Editing a minibinder against the toxin RelE

The target was the addiction module toxin RelE from Actinomycetaceae.

Target sequence: MWIFQFHETGCKAVFKKFAPQQALLEDAITHALNAQLETDFVKTKLASRRTFEGLKVYECRVNTGKLPALRVAFTVRDRTVTVVYLSNHIQKSDFTHEIEAFLK

Starting binder sequence: NDQQLERMTPEQLRQHFMQRYRRAKQQGVRYADDDEDYYGQGQQQQQQAAYGAAPPEERALNYEARLELYVPVMLARRAALLEARRRRQQQ

Predicted complex (target, then binder):
Amino acid sequence: MWIFQFHETGCKAVFKKFAPQQALLEDAITHALNAQLETDFVKTKLASRRTFEGLKVYECRVNTGKLPALRVAFTVRDRTVTVVYLSNHIQKSDFTHEIEAFLK
Amino acid sequence: NDQQLERMTPEQLRQHFMQRYRRAKQQGVRYADDDEDYYGQGQQQQQQAAYGAAPPEERALNYEARLELYVPVMLARRAALLEARRRRQQQ
Repeated sequence: MWIFQFHETGCKAVFKKFAPQQALLEDAITHALNAQLETDFVKTKLASRRTFEGLKVYECRVNTGKLPALRVAFTVRDRTVTVVYLSNHIQKSDFTHEIEAFLK
Repeated sequence: NDQQLERMTPEQLRQHFMQRYRRAKQQGVRYADDDEDYYGQGQQQQQQAAYGAAPPEERALNYEARLELYVPVMLARRAALLEARRRRQQQ
């Protein structure tokens, strides 16, 4: 069983922007990350060369059906997946700039 | 090959999953080193198998980073599987 946590600061902007649907977004993100855990991370890549709390940061794109697609940055330690950053800017170059500014 | 895995030390099991991952890459498993950035720049980028892939240096970094993620996850998945088996046998 995997534990999913959402970092307050890194997820705040997206959750505030889509506040009425935050629970739906959390469910969609959790489902997509569970799928990565079950498929050997084939749609996952390194988010940045910078680390978060000493951990490498990974990212994948999450399609949310009727809600906007997101890029999700996350770390894994033990049985916990921590979502450290969310963006609704799905182009990789935009996301890379955002996450590297956040991890600074 | 569950019986062999059950007899491995933690370090042997770690090495087993490292080798499994490396073998899968040698056998052509595709990874998302080319995402929608690859597809968002035009149709020309779809003509070559390696065309939308990240630069070789970046792909090497992604491979090593995924390996570092994969092995602990496989260990945790195996531990959860063995726990579930034990609970079924107690019922």

All structures and binding outcomes here were computed, and none was measured.

The first mutant combined L61->W, N62->W and Y70->K, and its modelled interaction was much weaker than that of the starting design, the initial template. In the binder's third helix, L61 had grazed target R49, N62 had rested on target K45 while hydrogen bonding to the L46 backbone, and Y70 had lain against target D40. The mutant could not be placed reliably, and no one edit could be blamed.

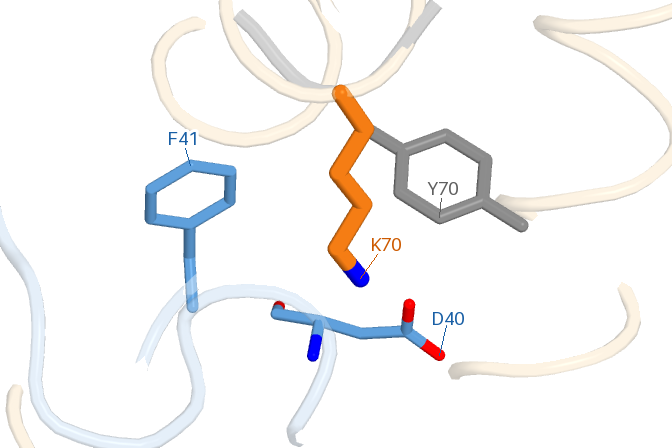
Y70->K beside target D40 and F41, with the old side chain in gray, the new one in orange and target residues in blue. Here and below, any dashes link polar atoms that lie close in one sampled model; the text counts only contacts that most of the models share.

A65->K, in the same helix, weakened the modelled interaction sharply. The alanine had nestled against target L46 and Y58, with its backbone hydrogen bonded to Y58. With lysine there was no dependable binding mode, probably because a long, charged side chain did not fit a snug, largely nonpolar spot.

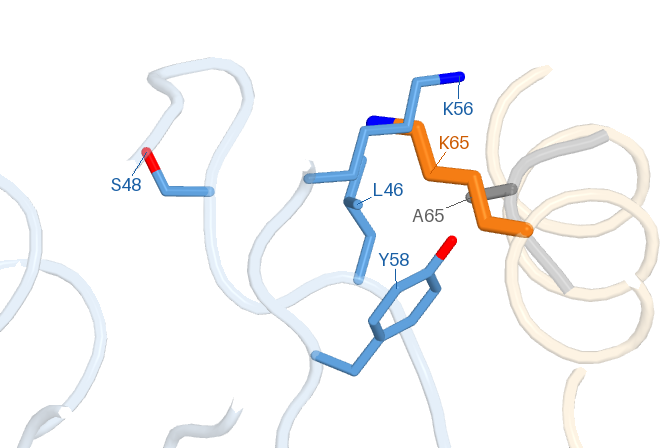
A65->K laid onto the earlier design's pose, with target L46, S48, K56 and Y58.

With E64->A the modelled interaction got stronger, and this mutant became the template. Neither residue had a consistent contact with the target, so any effect was presumably indirect. Elsewhere, binder R20 gained a salt bridge to target D40 and the backbone of binder R30 bonded to target K43, while the hydrogen bond from A65 was lost.

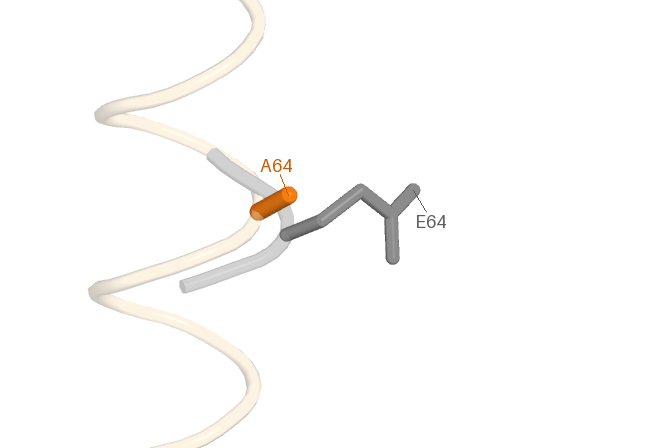
E64->A, with no target residue near enough to draw.

E36->N, in the binder's loop, left the modelled interaction far weaker. The glutamate had formed salt bridges with target K45 and R71 and leaned on K92, whereas the neutral asparagine held no lasting contact. Binder D37 took over the salt bridges, but R20 let go of target D40. This basic patch seemed to need more negative charge than the neighbouring aspartate could make up.

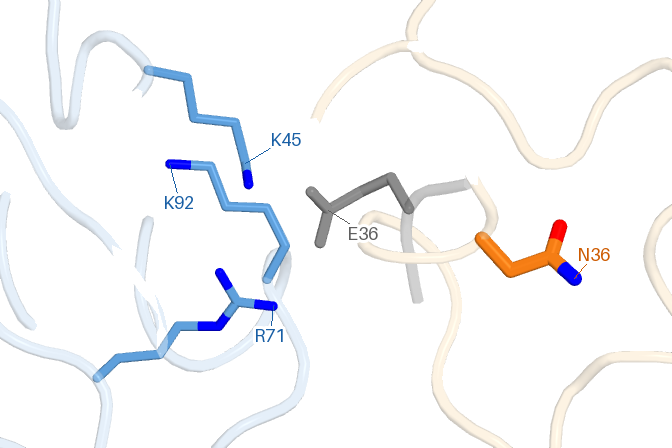
E36->N with target K45, R71 and K92.

Y38->H made essentially no difference to the modelled interaction, and the template stayed. The loop tyrosine had lain against target K92 and hydrogen bonded through its backbone to S93. Histidine kept none of this, and the bridge from binder E36 to target R71 also went, so these contacts may have contributed little.

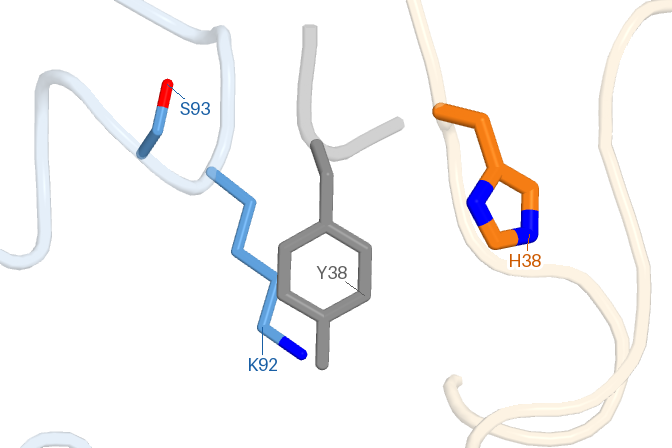
Y38->H with target K92 and S93.

The next mutant carried R20->N, N62->W, E68->Y and R77->Y, and the modelled interaction became much weaker. The edits removed the salt bridges from binder R20 to target D40 and from binder E68 to target K56, along with the side chains at N62, which bonded to target L46, and R77, which touched target E38. No trustworthy complex emerged, and any of these losses could have mattered.

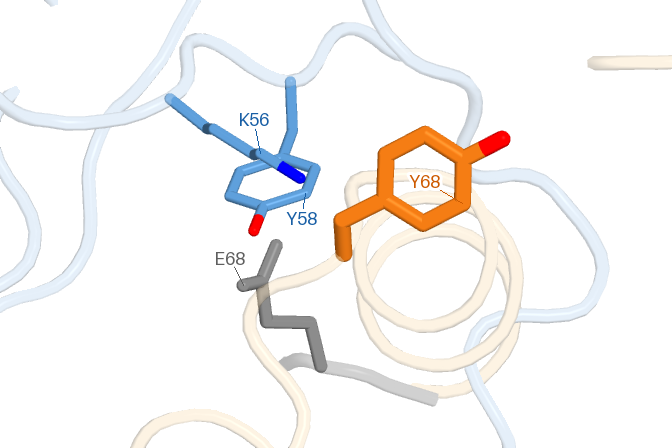
E68->Y laid onto the earlier design's pose, with target K56 and Y58.

N62->Y alone was enough to weaken the modelled interaction drastically, leaving the binder without a well-defined position. Asparagine had fitted against target K45 and reached the backbone of L46 with its short amide. A bulky ring probably could not reproduce that hydrogen bond so close to the target's main chain.

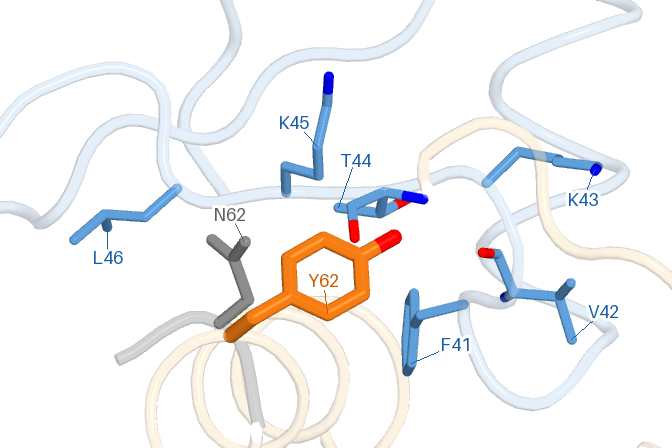
N62->Y laid onto the earlier design's pose, with the target stretch from F41 to L46.

E68->D, in the third helix, strengthened the modelled interaction and was carried into the template. Glutamate had both lain against target K56 and formed a salt bridge with it, and aspartate kept only the bridge. A shorter acid has less flexibility to lose on binding, which might have helped, though the contacts showed no obvious gain.

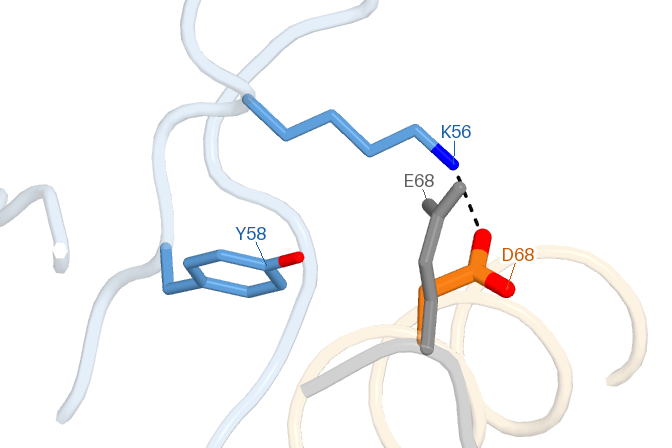
E68->D with target K56 and Y58.

Together, D33->Y, N62->D, D68->E and R77->K gave a much weaker modelled interaction and no credible complex. Binder D33 had touched target K45, D68 had paired with target K56, and R77 had skimmed target W2, L37 and E38. Aspartate at 62 matched asparagine in size but could not donate a hydrogen bond, a plausible problem that this combination did not isolate.

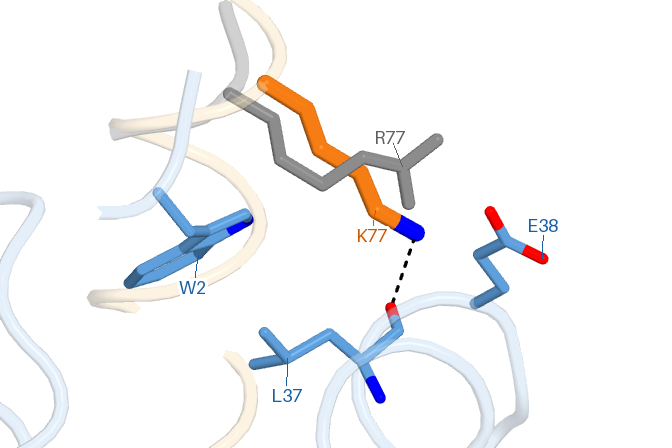
R77->K with target W2, L37 and E38.

A32->Y, E36->W, Q41->L and A65->L cut the modelled interaction severely. Binder A32 had paired backbone to backbone with target V42 and touched K43 and K45, while Q41 had only brushed target S93. The edits enlarged both A32 and the closely packed A65, and removed the acid facing target K45 and R71. Crowding or lost charge could each explain why no reliable pose remained.

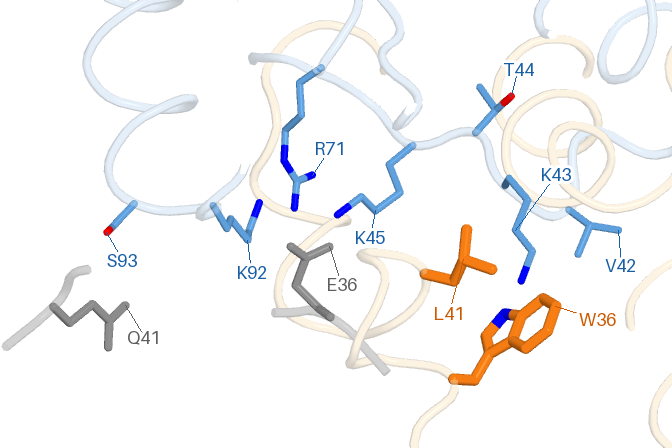
E36->W and Q41->L laid onto the earlier design's pose, with target V42 to K45, R71, K92 and S93.

P72->R, in the third helix, made the modelled interaction weaker. Proline had no regular partner, and arginine added a hydrogen bond to the backbone of target V76. However, binder R20 lost target D40, binder V29 lost target V42, and binder D37, though gaining salt bridges to target K45 and R71, came close to the like-charged target E59. Those distant changes may have outweighed the new bond.

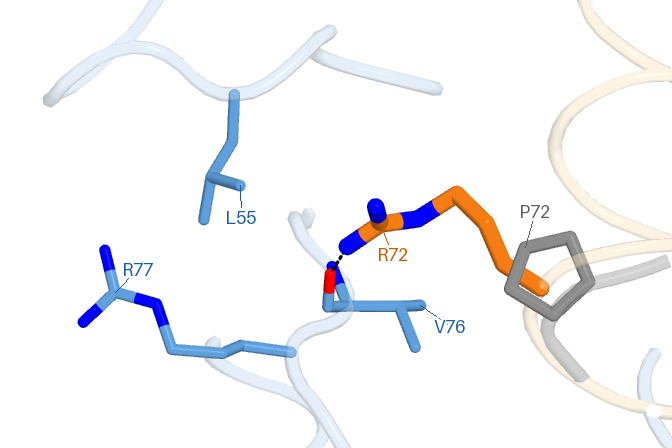
P72->R with target L55, V76 and R77.

When D33->S, D37->E, N62->H and L69->F were combined, the modelled interaction got far weaker. In the loop, D33 had touched target K45 and D37 had made a backbone hydrogen bond with target K92. In the third helix, N62 had bonded to target L46, and L69 had sat among target F41, Y58 and V76. The mutant found no convincing position. Rings at 62 and 69 may have crowded two close fits, but their effects could not be separated from those of the loop edits.

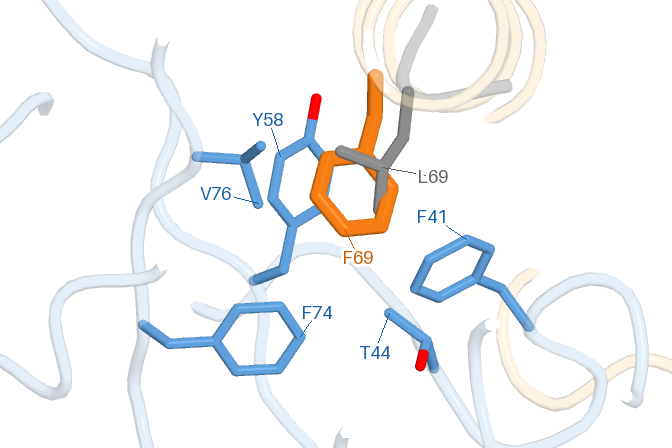
L69->F with target F41, T44, Y58, F74 and V76.

A mutant with L13->I, F17->Y, E36->D and P72->R showed a stronger modelled interaction and became the template. In the second helix, position 13 stayed away from the target and position 17 still only skimmed target D40. D36 kept the salt bridges to target K45 and R71 but no longer leaned on K92. This time R72 lay against target V76, and binder L69 and R66 gained packing on target F74 and T44, respectively. Since P72->R had been unfavorable alone, the gain presumably depended on the accompanying edits, though none was isolated.

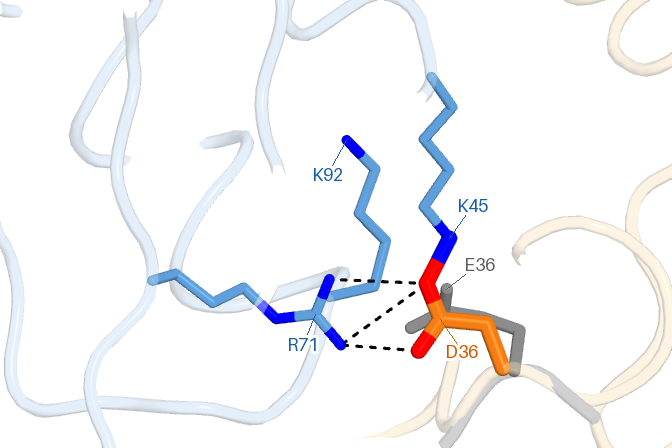
E36->D with target K45, R71 and K92.

A64->E restored the original glutamate and left the modelled interaction about where it was, so the template kept alanine. Again neither side chain engaged the target, although binder V29 lost its packing on target V42 and binder A65 its hydrogen bond to target Y58. The earlier benefit of alanine thus seemed to depend on the surrounding sequence.

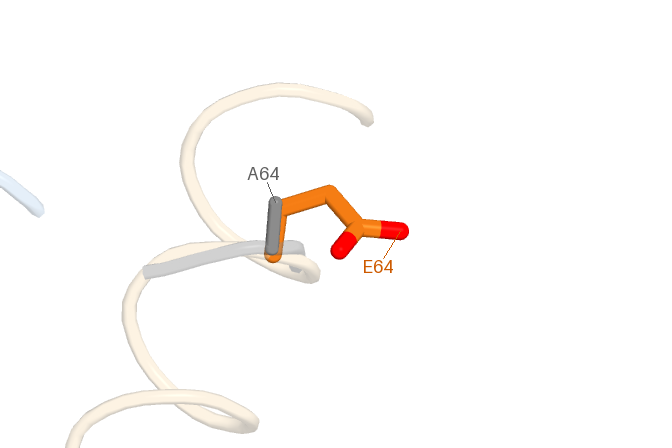
A64->E, with no target residue near enough to draw.

After L69->I the modelled interaction was virtually unchanged, and the edit was not kept. Isoleucine met the same target residues as leucine, namely F41, Y58, F74 and V76, suggesting that this hydrophobic patch accepted either shape of a medium aliphatic side chain. Other contacts were traded. Binder D37 gained a salt bridge to target R71 and D68 a hydrogen bond to target Y58, while binder D36 lost its bridge to target K45.

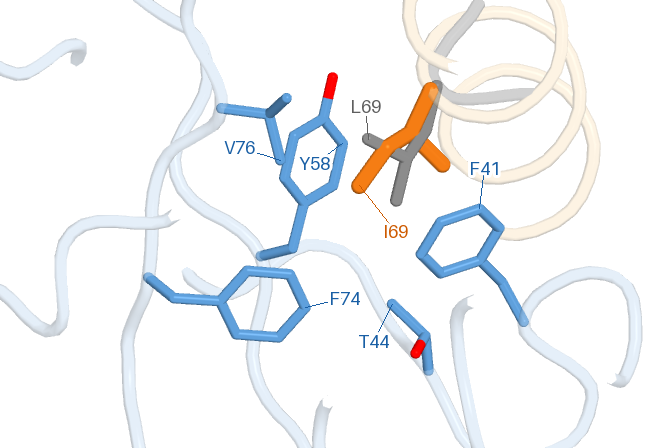
L69->I with target F41, T44, Y58, F74 and V76.

D2->E, D34->F and L61->I together made the modelled interaction stronger, and all three entered the template. Position 2 in the first helix and position 34 in the loop had no persistent target contact before or after. I61 brushed target L46 as well as the R49 that leucine had grazed. The acidic loop changed partners, with binder D35 now bridging to target K45 and D36 leaving target K45 and R71 for R61, and binder Y17 settled against target D40. These rearrangements may have supplied the gain, but it could not be assigned to one edit.

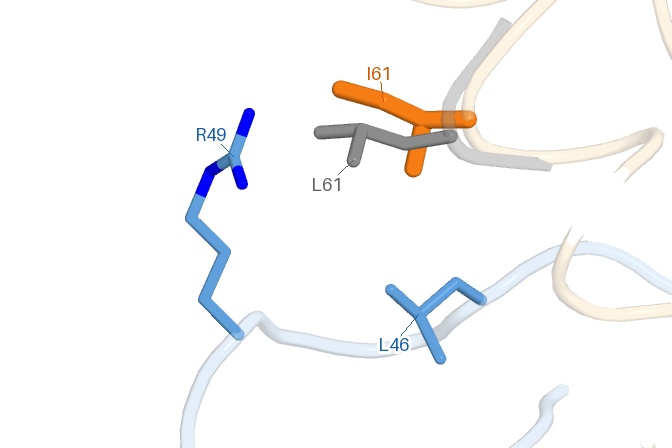
L61->I with target L46 and R49.

With N62->F the modelled interaction got weaker. Phenylalanine lay against target K45 and L46, but it had no means of making the asparagine's hydrogen bond to the L46 backbone. Binder Y17, D36 and Y38 also lost their contacts with target D40, R61 and K45, respectively. As with tyrosine at this position, a ring appeared to be a poor substitute for a small, well-placed hydrogen bond donor.

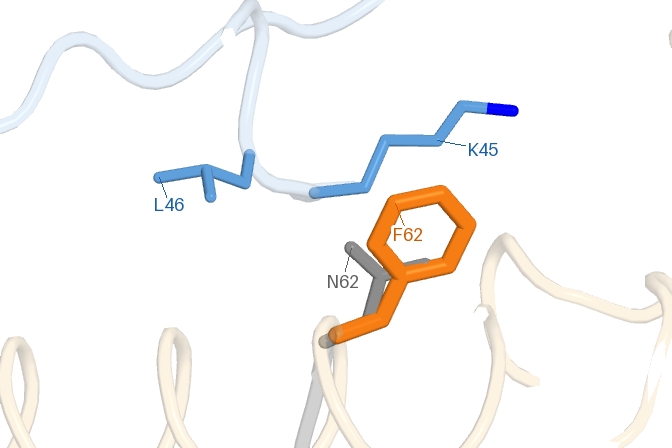
N62->F with target K45 and L46.

I61->P weakened the modelled interaction greatly. Isoleucine had only brushed target L46 and R49, and proline made no sustained contact, but the binder as a whole shifted. Binder R20 came off target D40, R30 lost its bond to target K43, and D36 its salt bridge to target R61. Proline lacks a backbone NH and constrains the main chain, so it may have distorted the helix right beside N62.

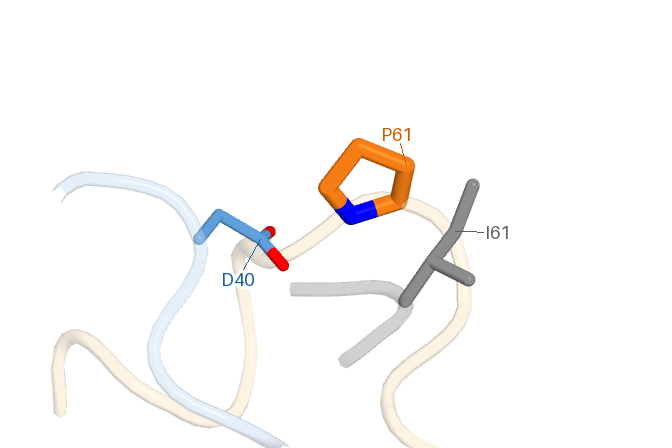
I61->P with the old binder laid onto the new pose, and target D40.

A65->M, V73->W and R77->V, all along the third helix, produced a far weaker modelled interaction. A65 had fitted against target L46 and Y58, and V73 against target W2, L37 and F41. R77 had bonded to the backbone of target L37 and paired with E38, despite lying near the like-charged R79. No secure pose remained. Two compact side chains had grown and the polar links from 77 were gone, and any of these changes could have been responsible.

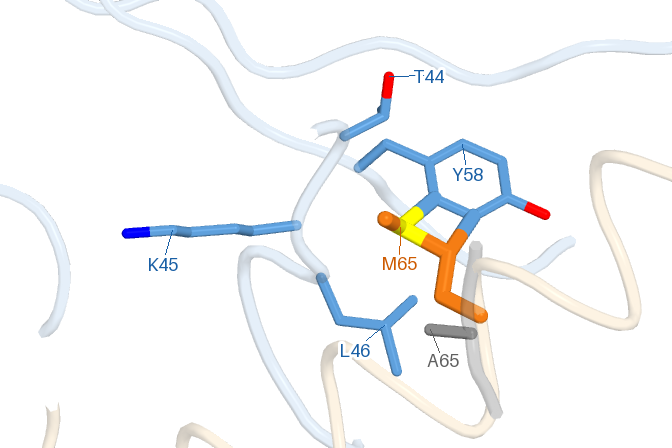
A65->M with target T44, K45, L46 and Y58.

The best design overall was the last template, which differed from the start by D2->E, L13->I, F17->Y, D34->F, E36->D, L61->I, E64->A, E68->D and P72->R. Its modelled interaction was far stronger than that of the starting design, and its interface was predicted with confidence.

Final binder sequence: NEQQLERMTPEQIRQHYMQRYRRAKQQGVRYADFDDDYYGQGQQQQQQAAYGAAPPEERAINYAARLDLYVRVMLARRAALLEARRRRQQQ

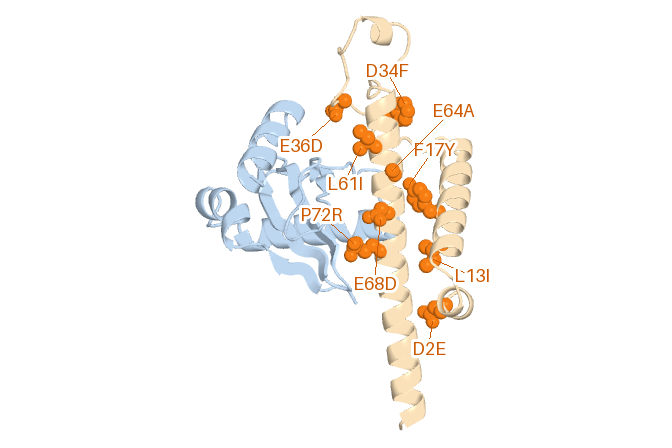
The whole final complex, with the target in pale blue, the binder in pale orange and the side chains that differ from the start as orange spheres.

The predictions favored a binder that laid its third helix along the target's hydrophobic surface with modestly sized side chains. That meant alanine at binder position 65 against target L46 and Y58, leucine or isoleucine at 69 against target F41, Y58, F74 and V76, and valine at 73 against target W2, L37 and F41, although 73 was never varied alone. They also favored asparagine at binder position 62, bonding to the backbone of target L46. Every mutant that replaced it had a weaker modelled interaction.

Around that core, the predictions favored complementary charge. An acid at binder position 36, either glutamate or aspartate, worked with D35 and D37 to meet the basic patch of target K45, R61 and R71, and binder E58 paired with target K92. Aspartate was preferred to glutamate at binder position 68, near target K56, although that salt bridge did not persist in the final complex. Binder R20 and R77 answered target D40 and E38, while binder A32 held the loop to the backbone of target V42. The changes that the predictions argued against were aromatic rings at binder position 62, a long side chain at 65, loss of the negative charge at 36, and proline at 61.